A lone tryptophan sits among the leucines, valines and arginines of a mostly helical site on the biliverdin-producing heme oxygenase from Myxococcia. Here an 82-residue minibinder is mutated against that site. Nothing is measured: the structures are computed, and each variant ranks higher or lower according to a model's assessment of its interface.

Target sequence: MQRLSRTLIHLNVVTREHHAAADAPWLDLMGATVSQRAYTAHLIKMYGFEAPLESAFHYTPGLAALVDLRARMRAGLIVQDLMRLGLGPARIAQLKQHFVTFSAPAEALGWMYVAERSTLLHGAIRRHLAQRIPDIAAASAYLSAYDGVVAARWSDLGNALDTIAQVPSVKRQLLRAAHQGFLALCEWYRDGVALRSVGT

Starting binder: DDDDDDWDSKDLRLVLKLLKAAKNNDIEKFIELLEEMAKHFSPEFVYWFASYLDYYADKDDDDIEDLEERYYAFLRFFRRYR

Backbone model:
Amino acid sequence: MQRLSRTLIHLNVVTREHHAAADAPWLDLMGATVSQRAYTAHLIKMYGFEAPLESAFHYTPGLAALVDLRARMRAGLIVQDLMRLGLGPARIAQLKQHFVTFSAPAEALGWMYVAERSTLLHGAIRRHLAQRIPDIAAASAYLSAYDGVVAARWSDLGNALDTIAQVPSVKRQLLRAAHQGFLALCEWYRDGVALRSVGT
Amino acid sequence: DDDDDDWDSKDLRLVLKLLKAAKNNDIEKFIELLEEMAKHFSPEFVYWFASYLDYYADKDDDDIEDLEERYYAFLRFFRRYR
Repeated sequence: MQRLSRTLIHLNVVTREHHAAADAPWLDLMGATVSQRAYTAHLIKMYGFEAPLESAFHYTPGLAALVDLRARMRAGLIVQDLMRLGLGPARIAQLKQHFVTFSAPAEALGWMYVAERSTLLHGAIRRHLAQRIPDIAAASAYLSAYDGVVAARWSDLGNALDTIAQVPSVKRQLLRAAHQGFLALCEWYRDGVALRSVGT
Repeated sequence: DDDDDDWDSKDLRLVLKLLKAAKNNDIEKFIELLEEMAKHFSPEFVYWFASYLDYYADKDDDDIEDLEERYYAFLRFFRRYR
């Protein structure tokens, strides 16, 4: 039986103003005419956001005591998928990234919540793409990363959030961090995402 | 599994209370109602609902008929993505 996290629910409610914008690029992949090019462009964008984020989590003191960081590593799966979609290692190494650092676990967990939210959509998007793009299953490792374990990953995140949120000032830092993470993600989507205009 | 094709007025009234609690930022009431929802739905459905409930809650409207339309839109969304 899955335990409900009060802090995770609180985060969800108070960040709701960002959800439509954060979800829109994912939901665009559910269109009837989705293409391999659109999928590849979105993966490139997610790599640029998630790869530096995973590095920042690794270097955040105390975070590994709260969550299993190894279990949440997905950027390497994006690399595998991009290679199968035709990008060589040299090209991937040149992809633009959104670099970030965290001073405390509360900051990192706020951004982790932001990055983990789309995992609820991944299974459906993977199935949709498989019905519409020939042979795309071979390049769907990222979307499959949490198959069968989405609820466990959210429960474990909720436990970490409840632990750190016992101190009111730390809870405020967590909430501010989640807000900033959504702003950064939504700004990142606008900054040259292939699903949107690429002008910079 | 949590594929919920069988909706009745009890389930709808619970959803309407959840939508109102979320709109009012009443965290404790929202959690209480989610715990009640969890008696009939899988944990995954409950987290999905809490995570994407307000995706369709951009209207400032307490009309039950409008809230029904929001919930049915969410349910079609969830069934498509299951």

Each trial mutates the template, meaning the best binder so far, and is compared with it.

## Trial 1: L34V

Leu34, in the binder's second helix, rests against the target's Ile9. What does a smaller valine do there?

Prediction: The variant ranks about the same, and the template stays. Val34 still reaches Ile9, so either hydrophobic side chain seems adequate.

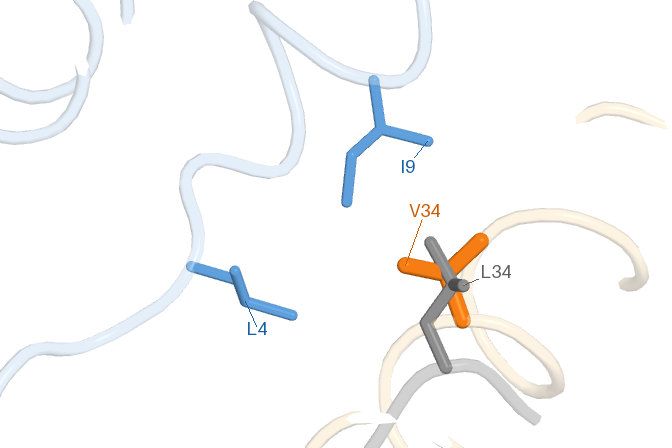
L34V beside the target's Leu4 and Ile9, with the old side chain gray, the new one orange and target residues blue. The close-ups each come from a single predicted structure, whose polar contacts are dashed; the discussion ignores those that don't recur across predictions.

## Trial 2: W48Y

Trp48, in the binder's third helix, lies against the target's Leu120 and Leu121. How does tyrosine compare?

Prediction: It ranks higher, and W48Y enters the template. Tyr48 keeps the Leu120 contact and hydrogen-bonds to that residue's backbone, while the binder's Tyr47 now reaches the target's Trp154. A ring tipped with a hydroxyl probably suits a spot offering both a greasy surface and a polar partner.

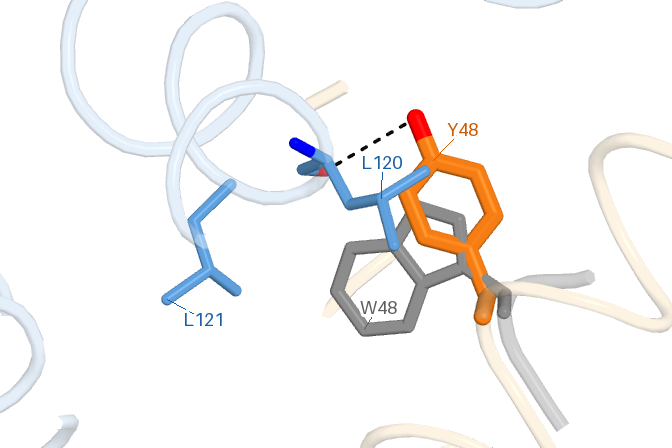
W48Y with the target's Leu120 and Leu121.

## Trial 3: S51P

The binder's Ser51, also in the third helix, makes a backbone hydrogen bond to the target's Arg117. What happens with proline?

Prediction: The design ranks far lower, with no reliable placement on the target. Proline lacks a backbone NH and likely distorts this central helix.

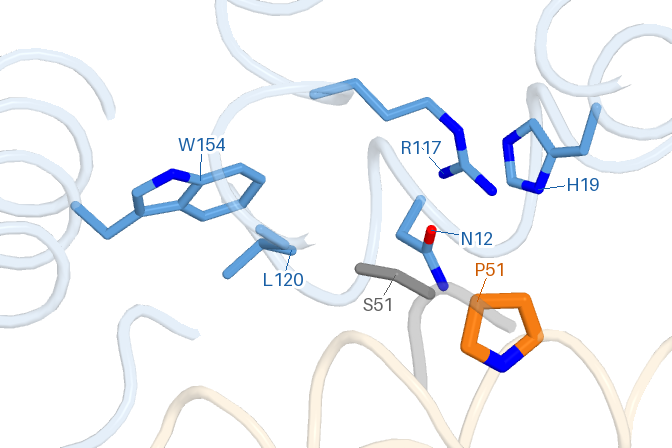
S51P laid onto the earlier pose, near the target's Asn12, His19, Arg117, Leu120 and Trp154.

## Trial 4: Y47F, S51K, F78E

The binder's Tyr47 touches the target's Leu4, Leu8, Leu120 and Trp154 and hydrogen-bonds to the Ser5 backbone. Binder Ser51 bonds to target Arg117, while Phe78, in the binder's fourth helix, has no consistent partner. How do phenylalanine, lysine and glutamate fare in their places?

Prediction: Together they rank far lower, and the model cannot settle on a pose. Losing the tyrosine hydroxyl or bringing a positive charge near Arg117 could each hurt, but the effects cannot be separated.

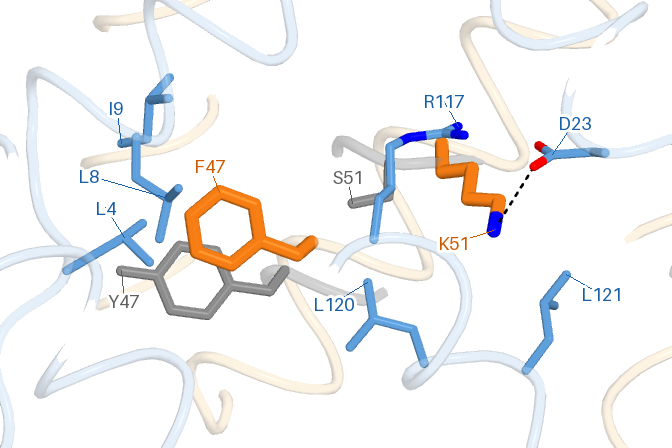
Y47F and S51K with the target's Leu4, Leu8, Ile9, Asp23, Arg117, Leu120 and Leu121.

## Trial 5: Y47V

This time only the binder's Tyr47 changes, the residue spanning the target's Leu4, Leu8, Leu120 and Trp154. What is the effect of valine?

Prediction: The ranking falls sharply, and the docking becomes uncertain. Valine is probably too short to bridge these hydrophobic residues, and it has no hydroxyl to offer the target's backbone.

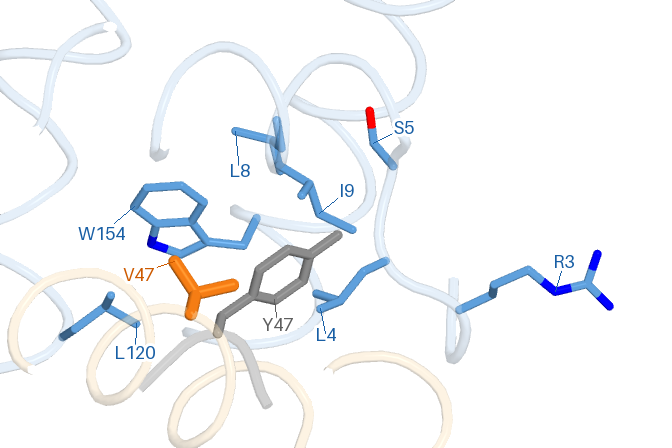
Y47V among the target's Leu4, Ser5, Leu8, Ile9, Leu120 and Trp154.

## Trial 6: R82Y

Arg82, at the end of the binder's tail, only grazes the target's Arg127. What if it becomes tyrosine?

Prediction: This one ranks lower. Tyr82 contacts the target's Leu120 and Ala124 and bonds to the Leu120 backbone, but the binder shifts, losing its backbone hydrogen bonds from Ala50 to target Asn12 and from Ser51 to target Arg117. The tail's gain may come at the central helix's expense.

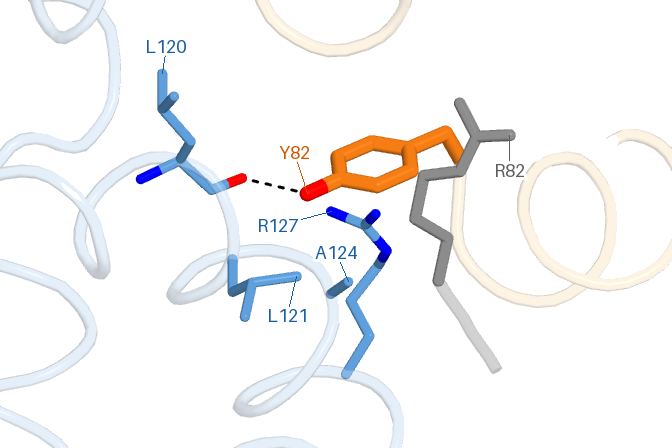
R82Y with the old binder laid onto the new pose, near the target's Leu120, Leu121, Ala124 and Arg127.

## Trial 7: F30P, V46I

In the binder's second helix, Phe30 covers the target's Ile9 and Val13; in its third, Val46 meets the target's Leu4. Where do proline and isoleucine leave the design?

Prediction: The pair ranks lower. Ile46 keeps Leu4, but Pro30 reaches only Val13, and the binder's Ile27 loses the target's His10 and Val13. Proline in a helix is the likelier cause, though it is not tested alone.

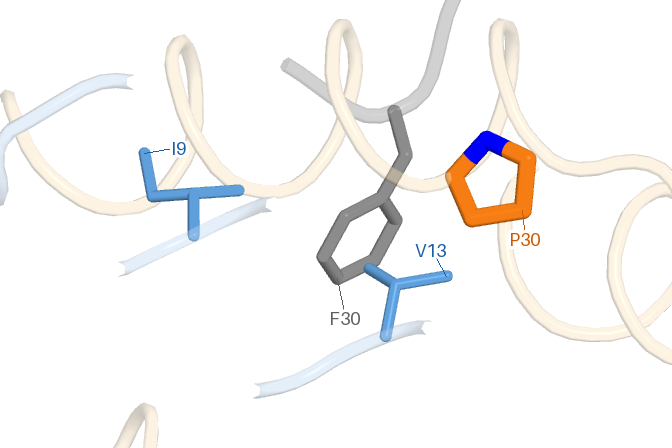
F30P with the target's Ile9 and Val13.

## Trial 8: I31L, E44D, Y81K

The binder's Ile31 touches the target's Arg6 and Ile9, and binder Glu44 touches target Val150. In the tail, Tyr81 lies against the target's Met30, Ala124 and His128, with a backbone bond to Arg127. What follows from leucine, aspartate and lysine at these positions?

Prediction: A far lower rank, with no dependable pose. Lysine near Arg127 may be repelled, but with several contact points altered at once, the cause stays open.

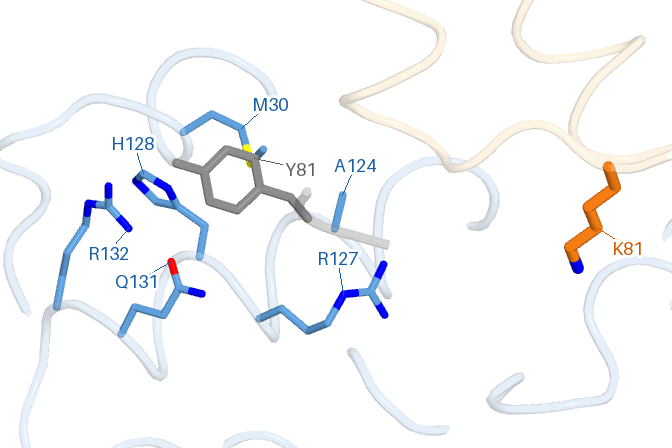
Y81K laid onto the earlier pose, near the target's Met30, Ala124, Arg127 and His128.

## Trial 9: A50G, S51H, Y55F

Along the binder's third helix, Ala50 and Ser51 make backbone bonds to the target's Asn12 and Arg117 respectively, and Tyr55 leans on the target's Leu27. How do glycine, histidine and phenylalanine compare?

Prediction: The variant ranks lower. Those contacts survive, and His51 adds another bond to Arg117 and packing against Leu120, so the local contacts do not explain the drop. Glycine may loosen the helix, and the salt bridge from binder Glu35 to target Arg6 disappears.

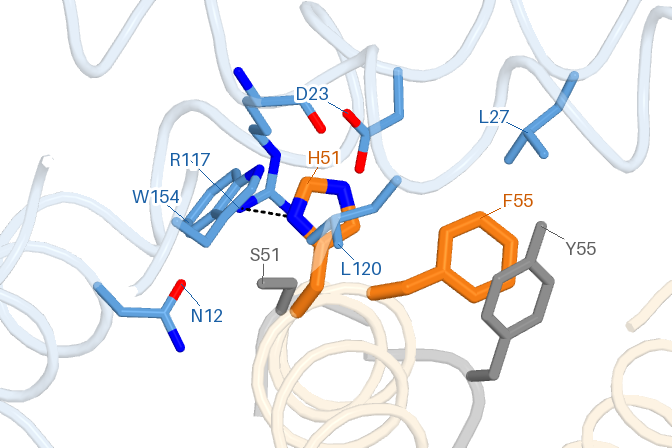
S51H and Y55F with the target's Asn12, Asp23, Leu27, Arg117, Leu120 and Trp154.

## Trial 10: D54Q, Y55Q

The binder's Asp54 forms a salt bridge with the target's Arg16, and its neighbor Tyr55 contacts the target's Leu27. What happens when both become glutamine?

Prediction: The design ranks higher and becomes the template. The pose shifts: Gln54 lies against the target's Val13 and Arg16, while Gln55 skims Arg16, His19 and Ala20. The binder's Pro43 and Glu44 pick up the target's Ala151 and Leu120 respectively. Long, neutral side chains may let the helix seat differently, though neither mutation can be credited alone.

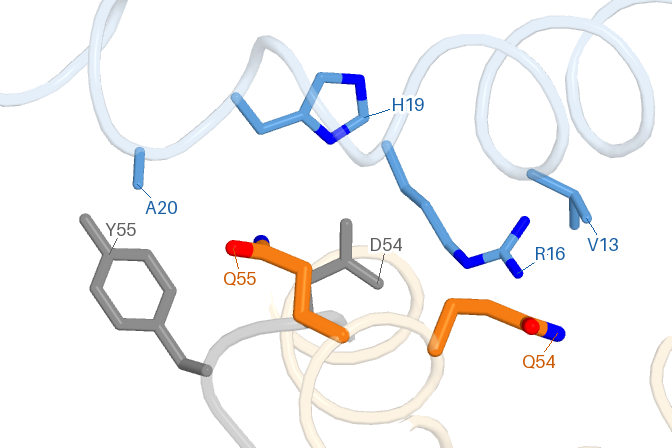
D54Q and Y55Q with the old binder laid onto the new pose, near the target's Val13, Arg16, His19 and Ala20.

## Trial 11: E35N, F49L, Y81D

Glu35, in the binder's second helix, now touches the target's Leu4. The binder's Phe49 and Tyr81 have no lasting target contacts in this pose. What do asparagine, leucine and aspartate bring?

Prediction: This combination ranks far higher, and all three mutations carry forward. Asn35 keeps the Leu4 contact and hydrogen-bonds to its backbone, a natural job for a short amide beside a loop. Leu49 and Asp81 stay clear of the target, while the binder's Phe77 gains target Leu27. The new bond is a plausible contributor, but its share is unknown.

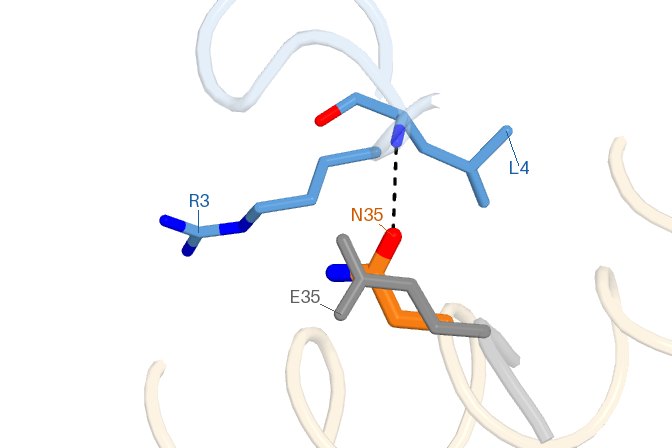
E35N with the target's Arg3 and Leu4.

## Trial 12: A57V

Ala57, in the binder's third helix, makes no regular contact with the target. How does the bulkier valine fare?

Prediction: It ranks far lower. Val57 reaches the target's Arg16, but the binder's Gln55 loses that residue, and Tyr47 loses its backbone bond to target Asn12. A branched side chain, less suited to helices than alanine, may disturb how this helix sits.

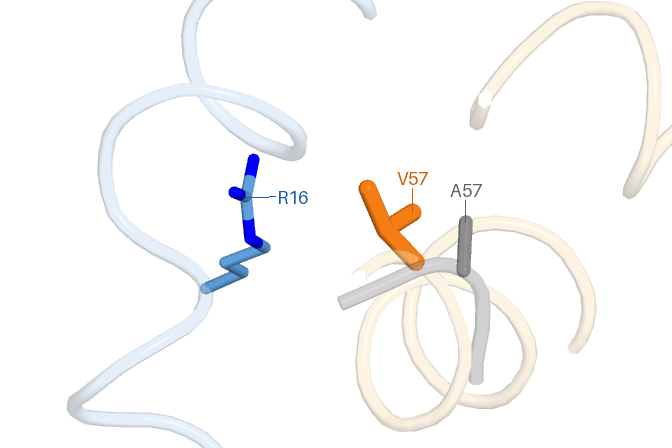
A57V with the target's Arg16.

## Trial 13: N25D, F30L

The binder's Asn25, in a loop, has no steady partner here, and its Phe30 only brushes the target's Ile9 and Val13. What comes of aspartate and leucine?

Prediction: The rank drops steeply, although Asp25 forms a salt bridge with the target's Arg16. Leu30 remains marginal, and the binder loses contacts from Tyr47, Gln55 and Phe77 to the target's Asn12, Arg16 and Leu27 respectively. Phe30 may support the binder's own fold, or Asp25 may draw Arg16 away.

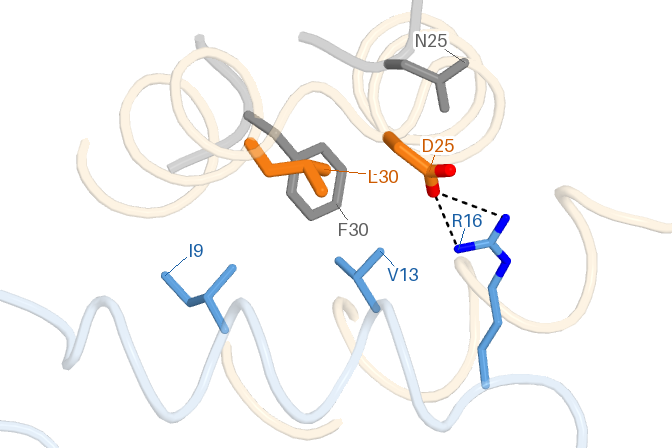
F30L and N25D with the target's Ile9, Val13 and Arg16.

## Trial 14: P43V

Pro43, early in the binder's third helix, touches the target's Ala151. What does valine change?

Prediction: The variant ranks higher and takes over as the template. Val43 contacts both Ala151 and Trp154, probably filling this hydrophobic corner better. The binder's Tyr47 gains packing against the target's Ile9 and Asn12, and Tyr48 gains a hydrogen bond to target Arg117.

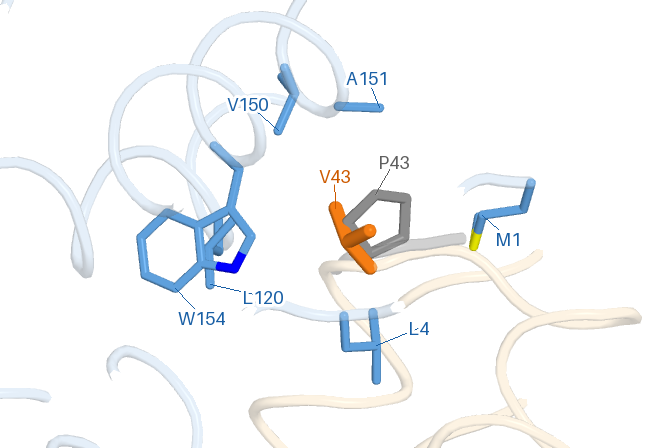
P43V near the target's Leu4, Leu120, Val150, Ala151 and Trp154.

## Trial 15: F30L, F77I

The binder's Phe30 just reaches the target's Val13, while Phe77, in its fourth helix, nestles among the target's Leu27, Met30, Leu121 and Ala124. How do leucine and isoleucine serve instead?

Prediction: They rank far lower. Ile77 retains only Met30, and the bond from binder Tyr48 to target Arg117 goes. That patch seems to need a broad ring, but F30L also appears in the previous steep drop and could be responsible.

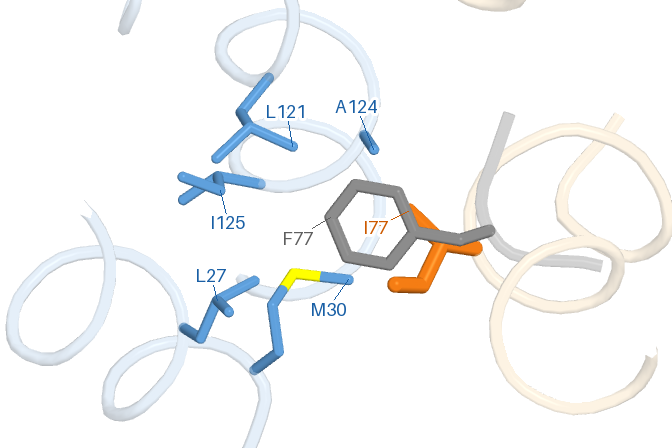
F77I with the target's Leu27, Met30, Leu121, Ala124 and Ile125.

## Trial 16: I27V

Ile27, in the binder's second helix, contacts the target's His10. What happens with valine, one carbon smaller?

Prediction: The rank is essentially unchanged, so the template stays. Val27 has no consistent partner, suggesting that the His10 contact contributes little.

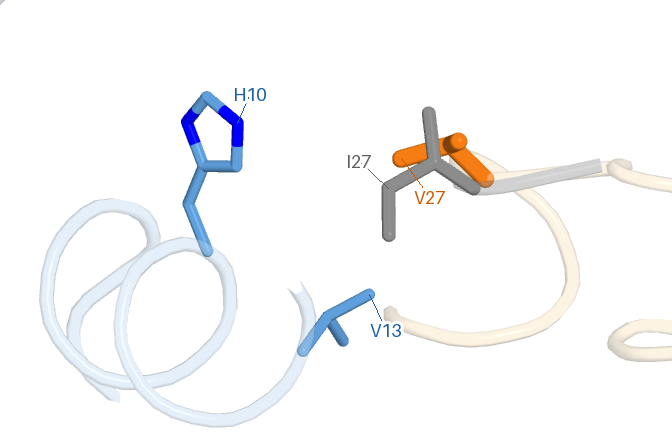
I27V with the target's His10 and Val13.

## Trial 17: F30L, I31R, F77I

The binder's Phe30 grazes the target's Val13, its Ile31 touches target Ile9, and its Phe77 fills the patch around target Leu27 and Met30. What if arginine at 31 accompanies leucine at 30 and isoleucine at 77?

Prediction: The design ranks far lower. Arg31 bonds to the target's Leu4 backbone but sits near the like-charged Arg3, and Ile77 hardly reaches Met30 and Ala124. F30L and F77I already rank far lower as a pair, so arginine's own effect is unclear.

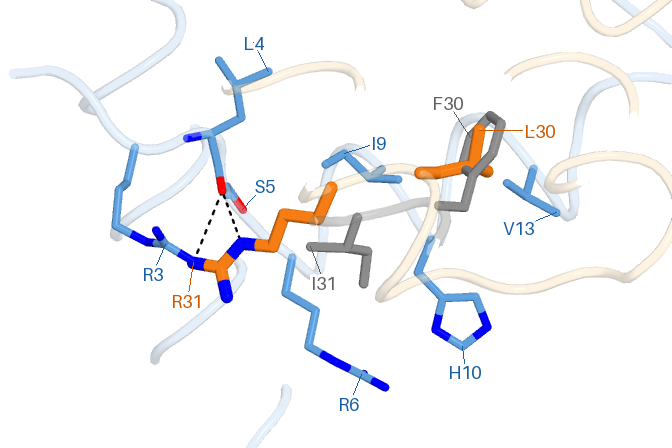
I31R and F30L with the target's Arg3, Leu4, Arg6, Ile9 and Val13.

## Trial 18: A38Y, Y47L, A57V

The binder's Ala38 touches the target's Leu4, and binder Ala57 is out of contact. Its Tyr47 meets the target's Leu8, Ile9, Asn12 and Trp154. How do tyrosine at 38, leucine at 47 and valine at 57 combine?

Prediction: The result ranks lower. Tyr38 adds the target's Gln2, and Leu47 keeps Leu8 and Trp154 but loses Ile9 and Asn12. The bond from binder Tyr48 to target Arg117 also disappears. Val57 only skims target Arg16, yet A57V is costly alone, so the drop cannot be pinned on losing Tyr47.

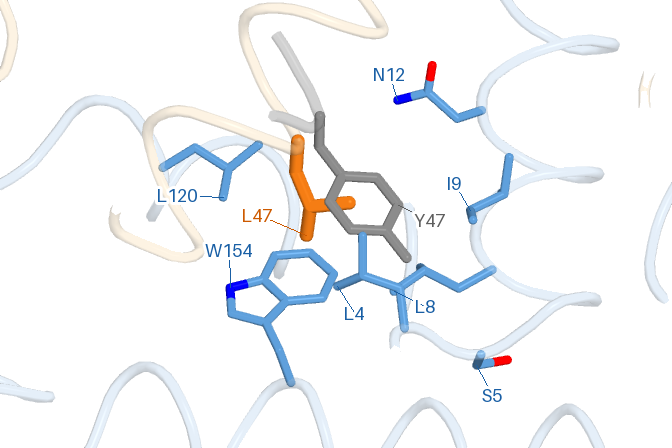
Y47L among the target's Leu4, Leu8, Ile9, Asn12, Leu120 and Trp154.

## The resulting design

The best design is the template from trial 14, carrying E35N, P43V, W48Y, F49L, D54Q, Y55Q and Y81D. It ranks far higher than the starting binder, with a confidently predicted interface.

Final binder: DDDDDDWDSKDLRLVLKLLKAAKNNDIEKFIELLNEMAKHFSVEFVYYLASYLQQYADKDDDDIEDLEERYYAFLRFFRRDR

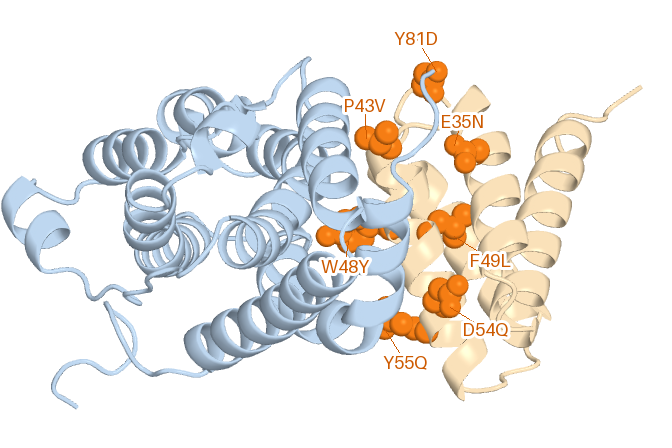
The final complex, with the target pale blue, the binder pale orange and side chains that differ from the start shown as orange spheres.

## What this target wants

The predictions favor an interface built on the binder's third helix. It carries valine at 43 against the target's Ala151 and Trp154, and a large side chain at 47, best represented by tyrosine, across Leu8, Ile9 and Trp154. Tyrosine at 48 combines packing on the target's Leu120 and Leu121 with hydrogen bonds to Asp23 and Arg117. Further along, the favored design keeps a small serine at 51, bonded to target His19, and surrounds target Arg16 with the binder's Gln54, Gln55 and Asp58.

On the flanks, the predictions favor hydrophobic residues at binder positions 31 and 34 against target Ile9, and Asn35 at the target's Leu4 backbone. They also favor keeping the binder's Phe30 and Phe77, the latter in the patch around target Leu27 and Met30. The evidence for Asn35 and both phenylalanines comes only from combined mutations. Positions 27 and 34 each tolerate valine.

The predictions argue against proline in the middle of a helix, valine at 47 or 57, and tyrosine at 82, and more tentatively against positive charges near the target's arginines. A new contact is not enough by itself: several variants gain one, disturb the third helix's existing contacts and rank lower.